Q: The target is an archaeal tRNA (cytidine(56)-2'-O)-methyltransferase, with this sequence: MRIEVLRLGHRFARDKRISTHLGLVSRAFGADKLVMDVHDPHVEDSIQQVVSEWGGSFTVSSTIDWRKYIRDFDGDSIHLTMYGININKAPELALSGNRDKLVVLGGKKVPSEVYQLADYNIAVGNQPHSEVAALAVYLDRLYKGLELDKEFGGGKKIIPQEHGKRVEG

The starting nanobody, numbered sequentially along its chain, is: QVQLVESGGGLVQPGGSLRLSCAASGSISSMLRVGWYRQAPGEQRESVASMKRSGRTNYADSVKGRFTISRDNAKNTVALQMNSLKPEDTAVYYCHAYSVEGESASLYWGQGTQVTVSS

Predicted starting complex, target first:
């Protein structure tokens, strides 16, 4: 199962940190790719640097036509929005099958057209909160926690400690 | 606000065929996704077949090549043609629809129709 994350509404002046965090969370929680609706080389380079140091095959890119990207995606598109169907009430819509997933996220405002284009509109809780948290919880539910055991094979590796920090490489 | 009513279930021998039909009280052409789920006793409900508004279809691996979903917008119906039926296809089959008006999503289920495949 391949998982891609599409973030809409990236703003150059205000969103570099959150878009970078979304990339890092996507990678750490088992997604394969972040796609942004705006090309921001600073964000892409930051994420790529993490991949080069810590390993894995995660990629980051942009699209000039996000509507076509959603429409043409070979899989299920899941729009994460606090207005959606609660993930606990309809897990079969959000978490079912072995089909590829396109997880669609927005910034402060996404066009209402996204609600029509996505296959499902799903809430990780029907409360305002961070899109980063929504993504992490969704991915963890989709993989049932097994993504947290993934080995990335990079030059740097965390060695878990009961006390202190240890990094090899 | 939208009611879904299944028909066409019944008892059939292995290798037989059935056609399920789902009549909707609202417009099926406006639904983002329509489909069929099934649930066998003691099992979780699973997707069998679905169709997007675009006409793009998806099937569970266990039914691929044997089952065909279709939609008739003029008659406001969704159908599931089930060929080469096996005992493991025995379940309650549910019609399902998903719609969005503005930013408000709605989920609809039928009451289900029993399909029993037994020698």
């Amino acid at each position: 199962m391949r998982i891609e994350v599409l973030r809409l509404g990236h703003r150059f002046a205000r969103d570099k940190r959150i878009s970078t965090h979304l990339g890092l969370v996507s990678r750490a929680f088992g997604a394969d790719k972040l796609v942004m609706d705006v090309h921001d080389p600073h964000v892409e380079d930051s994420i790529q640097q993490v991949v080069s140091e810590w390993g894995g095959s995660f990629t980051v890119s942009s699209t000039i036509d996000w509507r076509k990207y959603i429409r043409d995606f070979d899989g299920d598109s899941i729009h994460l929005t606090m207005y959606g169907i609660n993930i606990n009430k309809a897990p079969e819509l959000a978490l079912s099958g072995n089909r590829d997933k396109l997880v669609v996220l927005g910034g402060k405002k996404v066009p209402s057209e996204v609600y029509q284009l996505a296959d499902y509109n799903i809430a990780v809780g029907n409360q305002p909160h961070s899109e980063v948290a929504a993504l992490a919880v969704y991915l963890d539910r989709l993989y049932k926690g097994l993504e947290l055991d993934k080995e990335f094979g990079g030059g740097k590796k965390i060695i878990p400690q009961e006390h202190g920090k240890r990094v090899e490489g | 606000q939208v009611q879904l009513v299944e028909s066409g279930g019944g008892l059939v021998q292995p290798g037989g065929s059935l056609r399920l039909s789902c009549a909707a009280s609202g417009s099926i052409s406006s639904m983002l996704r329509v489909g069929w789920y099934r649930q066998a006793p003691g099992e979780q409900r699973e997707s069998v077949a679905s169709m997007k508004r675009s006409g793009r279809t998806n099937y569970a691996d266990s039914v691929k090549g044997r089952f065909t979903i279709s939609r008739d917008n003029a008659k406001n119906t969704v159908a599931l043609q089930m060929n080469s039926l096996k005992p493991e296809d025995t379940a309650v089959y549910y019609c399902h629809a998903y719609s969005v008006e503005g930013e408000s999503a709605s989920l609809y289920w039928g009451q289900g129709t029993q399909v029993t495949v037994s020698s």

A: Every structure and binding effect here is predicted by computation rather than measured.

Q: In the first round, does N to L at position 58 improve the binder's recognition of the target?

A: Yes, predicted recognition improves. In CDR2, N58 only grazes the target's R99, whereas leucine rests against both R99 and L93. The binder's R33 and S47 also settle onto L93, and the S47 backbone hydrogen-bonds to the target's E92. Some packing is lost: binder R33 on D119, Y37 on E92 and L107 on L93. A nonpolar side chain probably suits L93 and the hydrocarbon stem of R99 better than an amide does. This variant becomes the template, the design that the next replacement is made on and compared with.

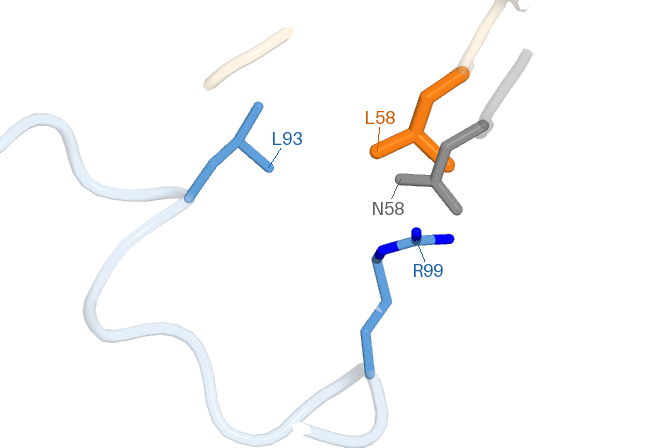
N to L at position 58 near target L93 and R99, with the old side chain gray, the new one orange and target residues blue. Only one of the repeated predictions is pictured each time, with dashes for its possible hydrogen bonds; the text counts only contacts that most of the models share.

Q: Is R to S at position 53 better, worse or the same as the template?

A: Much worse, by prediction. R53 in CDR2 hydrogen-bonds to Q116 on a target helix. Serine is probably too short to reach, and the variant has no reliable modelled placement. R53 stays.

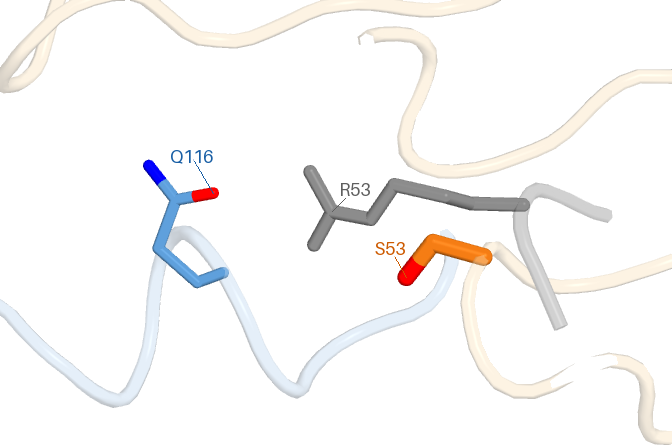
R to S at position 53, with target Q116.

Q: Tell me plainly whether L to M at position 58 helps or harms binding.

A: It harms predicted binding. Methionine touches the same target residues, L93 and R99, so the contacts don't explain the drop. Leucine's branched, less flexible shape may fit better, and it stays.

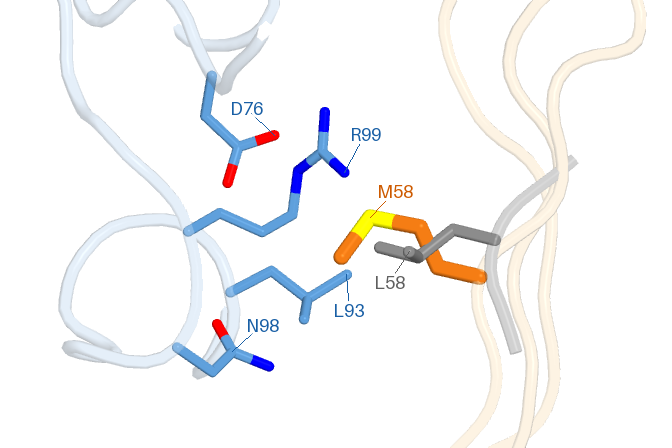
L to M at position 58, with target L93 and R99 among the residues shown.

Q: Is K to L at position 52 a gain-of-affinity replacement?

A: No, predicted affinity falls sharply. K52 in CDR2 forms a salt bridge with D119 in a target loop. Leucine cannot pair with a carboxylate, which may be why no convincing complex emerges. The template keeps K52.

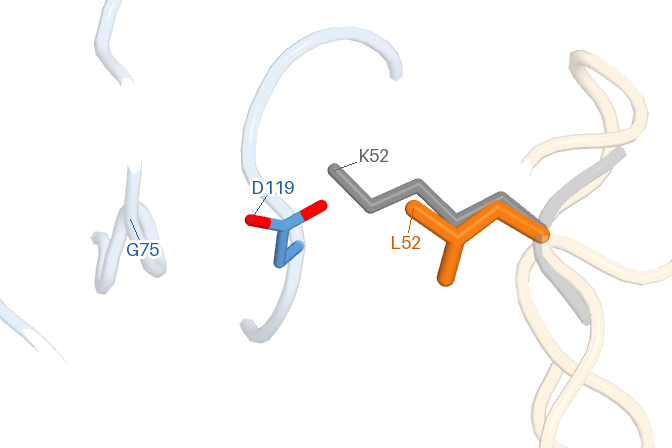
K to L at position 52, laid onto the template's pose, with target G75 and D119.

Q: Give a verdict on R to K at position 33: tighter, looser or the same?

A: Far looser, as modelled. R33 in CDR1 lies against the target's L93 and Y120, hydrogen-bonds to Y120 and makes a salt bridge with D119. With lysine, the binder's position becomes uncertain. The charge is preserved, so arginine's reach and flat, hydrogen-bonding tip seem to matter. R33 stays.

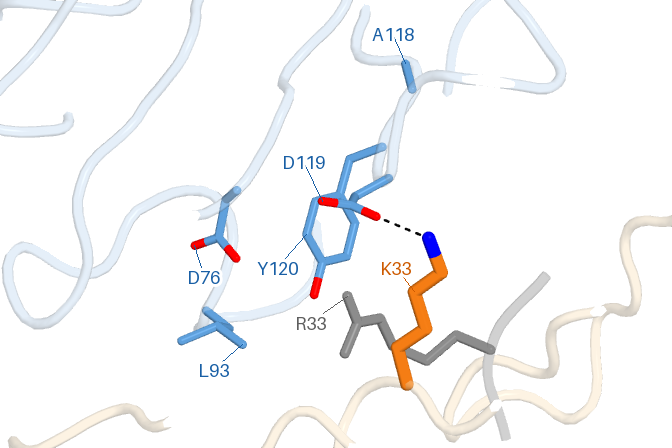
R to K at position 33, with target residues including L93, D119 and Y120.

Q: Does V to L at position 100 hurt binding?

A: Yes, it is predicted to hurt badly. V100 in CDR3 nestles against the target's Y115 and Q116, and its backbone hydrogen-bonds to Q116. The leucine variant cannot be placed with confidence. Its longer side chain may crowd the helix and push the backbone away, so valine remains.

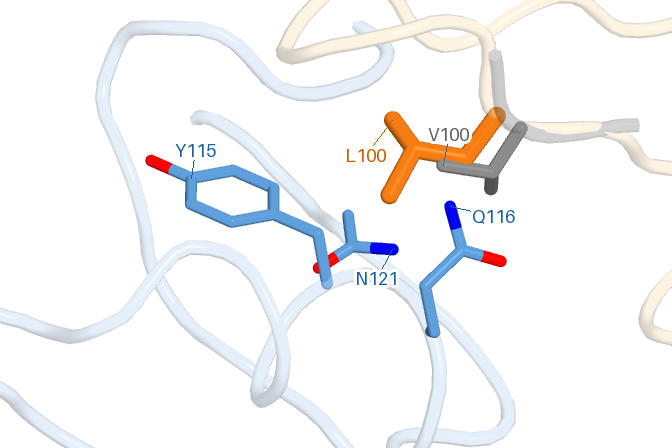
V to L at position 100, with target Y115, Q116 and N121.

Q: Does Y to P at position 98 improve recognition?

A: No, computed recognition worsens greatly. Y98 in CDR3 leans on Y120 in a target strand and hydrogen-bonds to both the backbone and side chain of N121. Proline lacks the aromatic ring and hydroxyl and may distort the CDR3 backbone. No dependable binding arrangement appears, and Y98 stays.

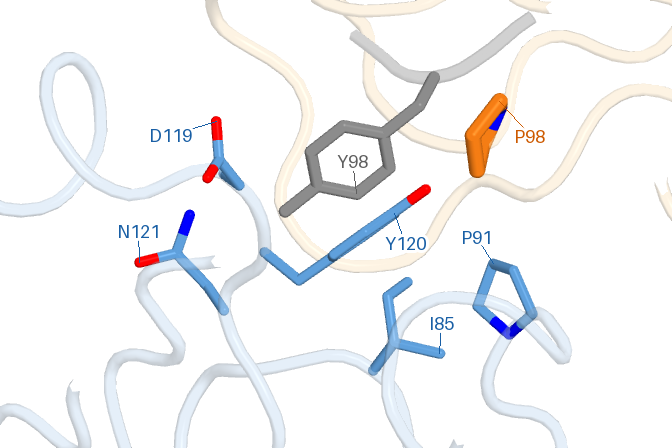
Y to P at position 98, laid onto the template's pose, with target residues including Y120 and N121.

Q: How does R to Y at position 33 compare with the template: better, worse or the same?

A: Far worse in the prediction, with no trustworthy fit to the target. Tyrosine can pack and hydrogen-bond, but it cannot replace the salt bridge to the target's D119. Taken with the lysine result, this suggests a need for arginine's particular combination of shape and charge. R33 is retained.

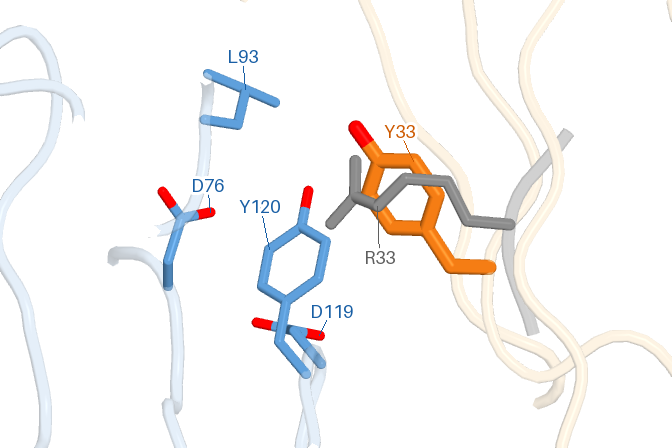
R to Y at position 33, with target residues including L93, D119 and Y120.

Q: Does L to V at position 32 help or harm?

A: It harms modelled binding. Like leucine, valine at this CDR1 position touches the target's Q116, but the binder shifts. Its S47 loses the contacts with E92 and L93, and its R33 leaves L93 and comes close to the target's R99, a like charge. Binder R33 and Y37 regain their packing on D119 and E92 respectively, apparently too little to compensate. The shorter side chain may support the pose less well. L32 stays.

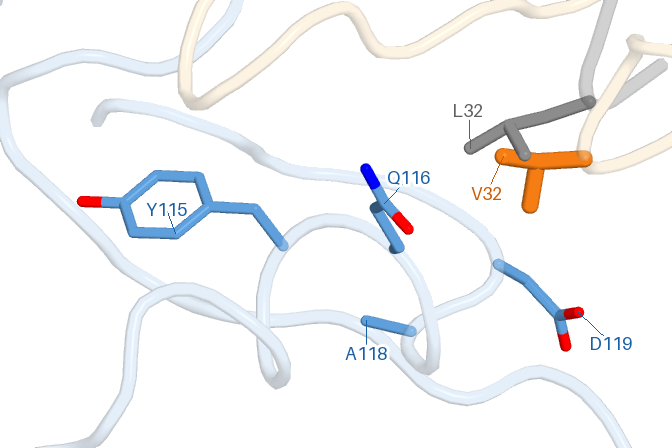
L to V at position 32, with target Y115, Q116, A118 and D119.

Q: Does G to I at position 102 bring a gain in affinity?

A: No, a large loss is predicted. G102 in CDR3 only skims the target's S112, Y115 and Q116, and the isoleucine variant has no clear seat on the target. Such light contacts don't explain the loss, though the loop may need a backbone shape that glycine adopts more easily. Glycine remains.

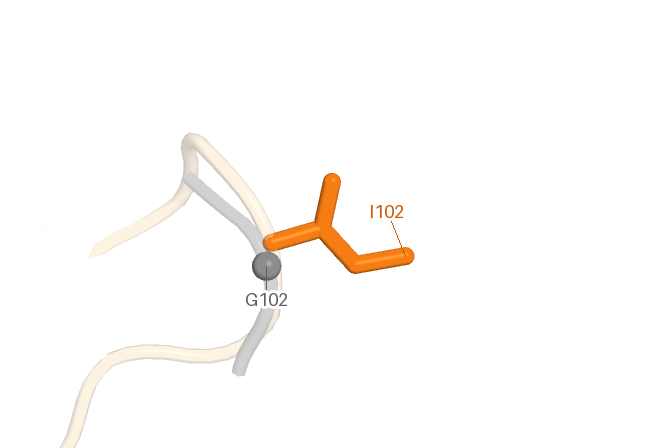
G to I at position 102, with no target residue near enough to be drawn.

Q: What is the verdict on L to K at position 32: tighter, looser or the same?

A: Tighter, by prediction. Where leucine simply rests on the target's Q116, lysine hydrogen-bonds to the backbone of Q116 and A118 and lies against D119. The binder's G102 backbone also gains a hydrogen bond to Q116. The salt bridges from binder R33 to D119 and from R56 to D74 disappear, yet the design comes out ahead. Lysine probably reaches carbonyl oxygens at the helix end, to which neither leucine nor valine can offer a hydrogen bond. K32 joins the template.

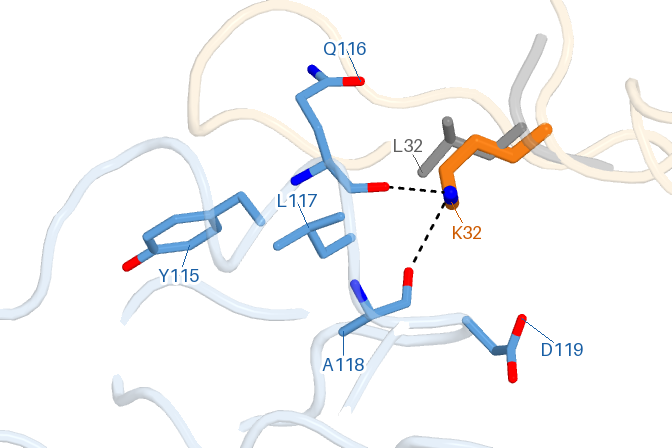
L to K at position 32, with target residues including Q116, A118 and D119.

Q: Does A to P at position 105 hurt binding?

A: No, it is expected to help. A105 in CDR3 touches the target's I85, while proline also meets G84 and N121. Its compact ring seems to fill the space better and may stiffen the loop. P105 is carried forward.

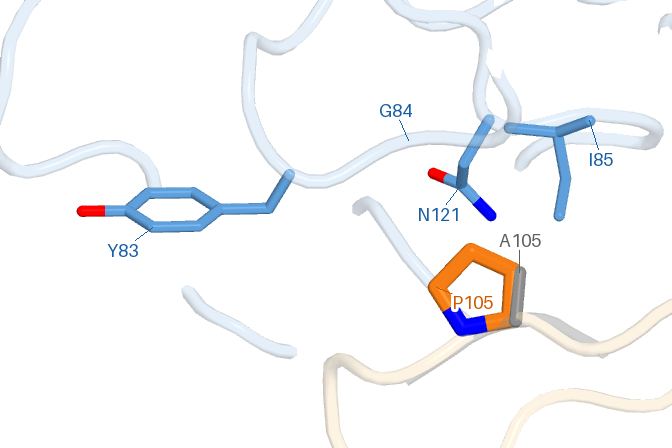
A to P at position 105, with target Y83, G84, I85 and N121.

Q: Does S to T at position 50 give improved recognition?

A: Yes, modelled recognition improves. S50 in CDR2 hardly reaches the target's L93, whereas threonine packs against it, presumably through its added methyl group. New hydrogen bonds also form from binder S47 to E92 and from binder E103 to S112. T50 enters the template.

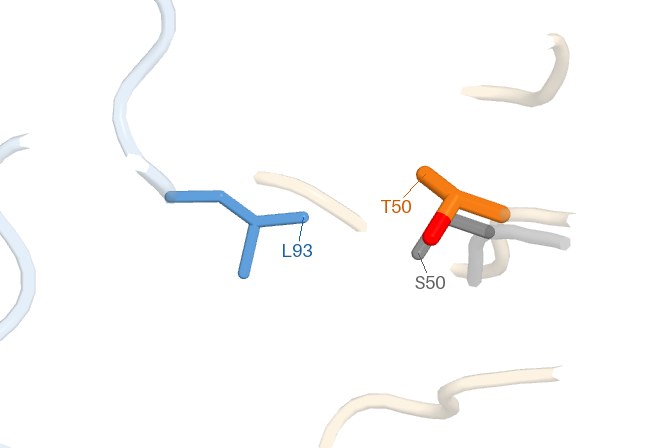
S to T at position 50, with target L93.

Q: Is H to I at position 96 better, worse or the same as the template?

A: Much worse, as computed. H96 in CDR3 lies against the target's P91, but isoleucine keeps no consistent contact with the target. The hydrogen bonds gained in the previous round vanish, and binder R33 trades packing on L93 for packing on Y120. Histidine's flat ring probably fits against the proline in a way that a branched chain does not. H96 stays.

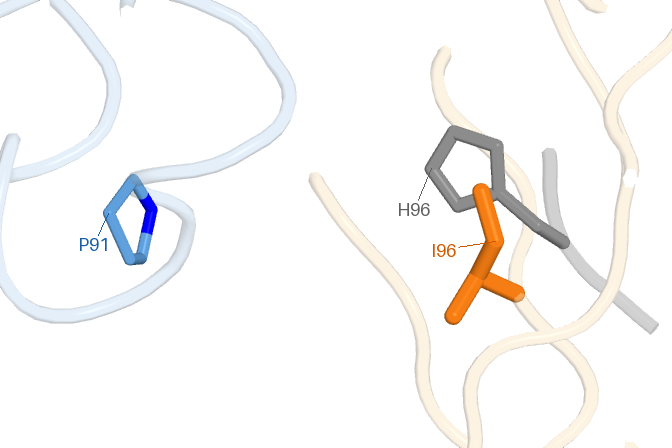
H to I at position 96, with target P91.

Q: Tell me whether P to Y at position 105 helps or harms.

A: It does great harm to predicted binding. Proline fits against the target's G84, I85 and N121, while the tyrosine variant yields no credible complex. The site probably has room for something a little larger than alanine, but not for an aromatic ring. P105 remains.

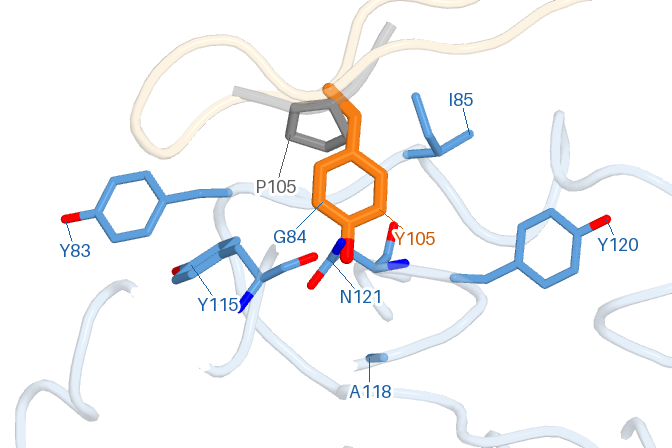
P to Y at position 105, laid onto the template's pose, with target residues including G84, I85 and N121.

Q: Which design is best overall?

A: The template carrying L to K at position 32, S to T at position 50, N to L at position 58 and A to P at position 105. Its predicted binding is far better than the starting design's, and its interface is modelled with confidence. Its sequence is: QVQLVESGGGLVQPGGSLRLSCAASGSISSMKRVGWYRQAPGEQRESVATMKRSGRTLYADSVKGRFTISRDNAKNTVALQMNSLKPEDTAVYYCHAYSVEGESPSLYWGQGTQVTVSS

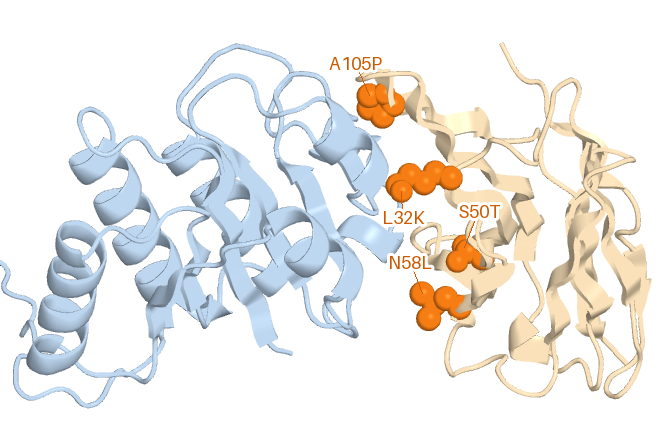
The whole final complex, with the target pale blue, the binder pale orange and side chains that differ from the start as orange spheres.

Q: What does this target want from a binder?

A: Along the target's stretch from Y115 to N121, the predictions favor well-placed polar groups: binder K32 for the backbone of Q116 and A118, K52 for D119, R33 for Y120, and Y98 for Y120 and N121. Binder R53 also resists replacement by serine, although its hydrogen bond to Q116 is absent from the final model.

Elsewhere they favor close packing by side chains of modest size: binder T50 and L58 on L93, H96 on P91, V100 on Y115 and Q116, and P105 on G84 and I85. The binder's S47 and E103 add hydrogen bonds to E92 and S112, and G102 bonds to Q116 through its backbone.

The predictions argue against excess bulk at binder positions 100, 102 and 105, removing the charge at 52, proline at 98 and isoleucine at 96. Similar chemistry is no guarantee either: lysine for arginine at 33, valine for leucine at 32 and methionine for leucine at 58 all weaken predicted binding.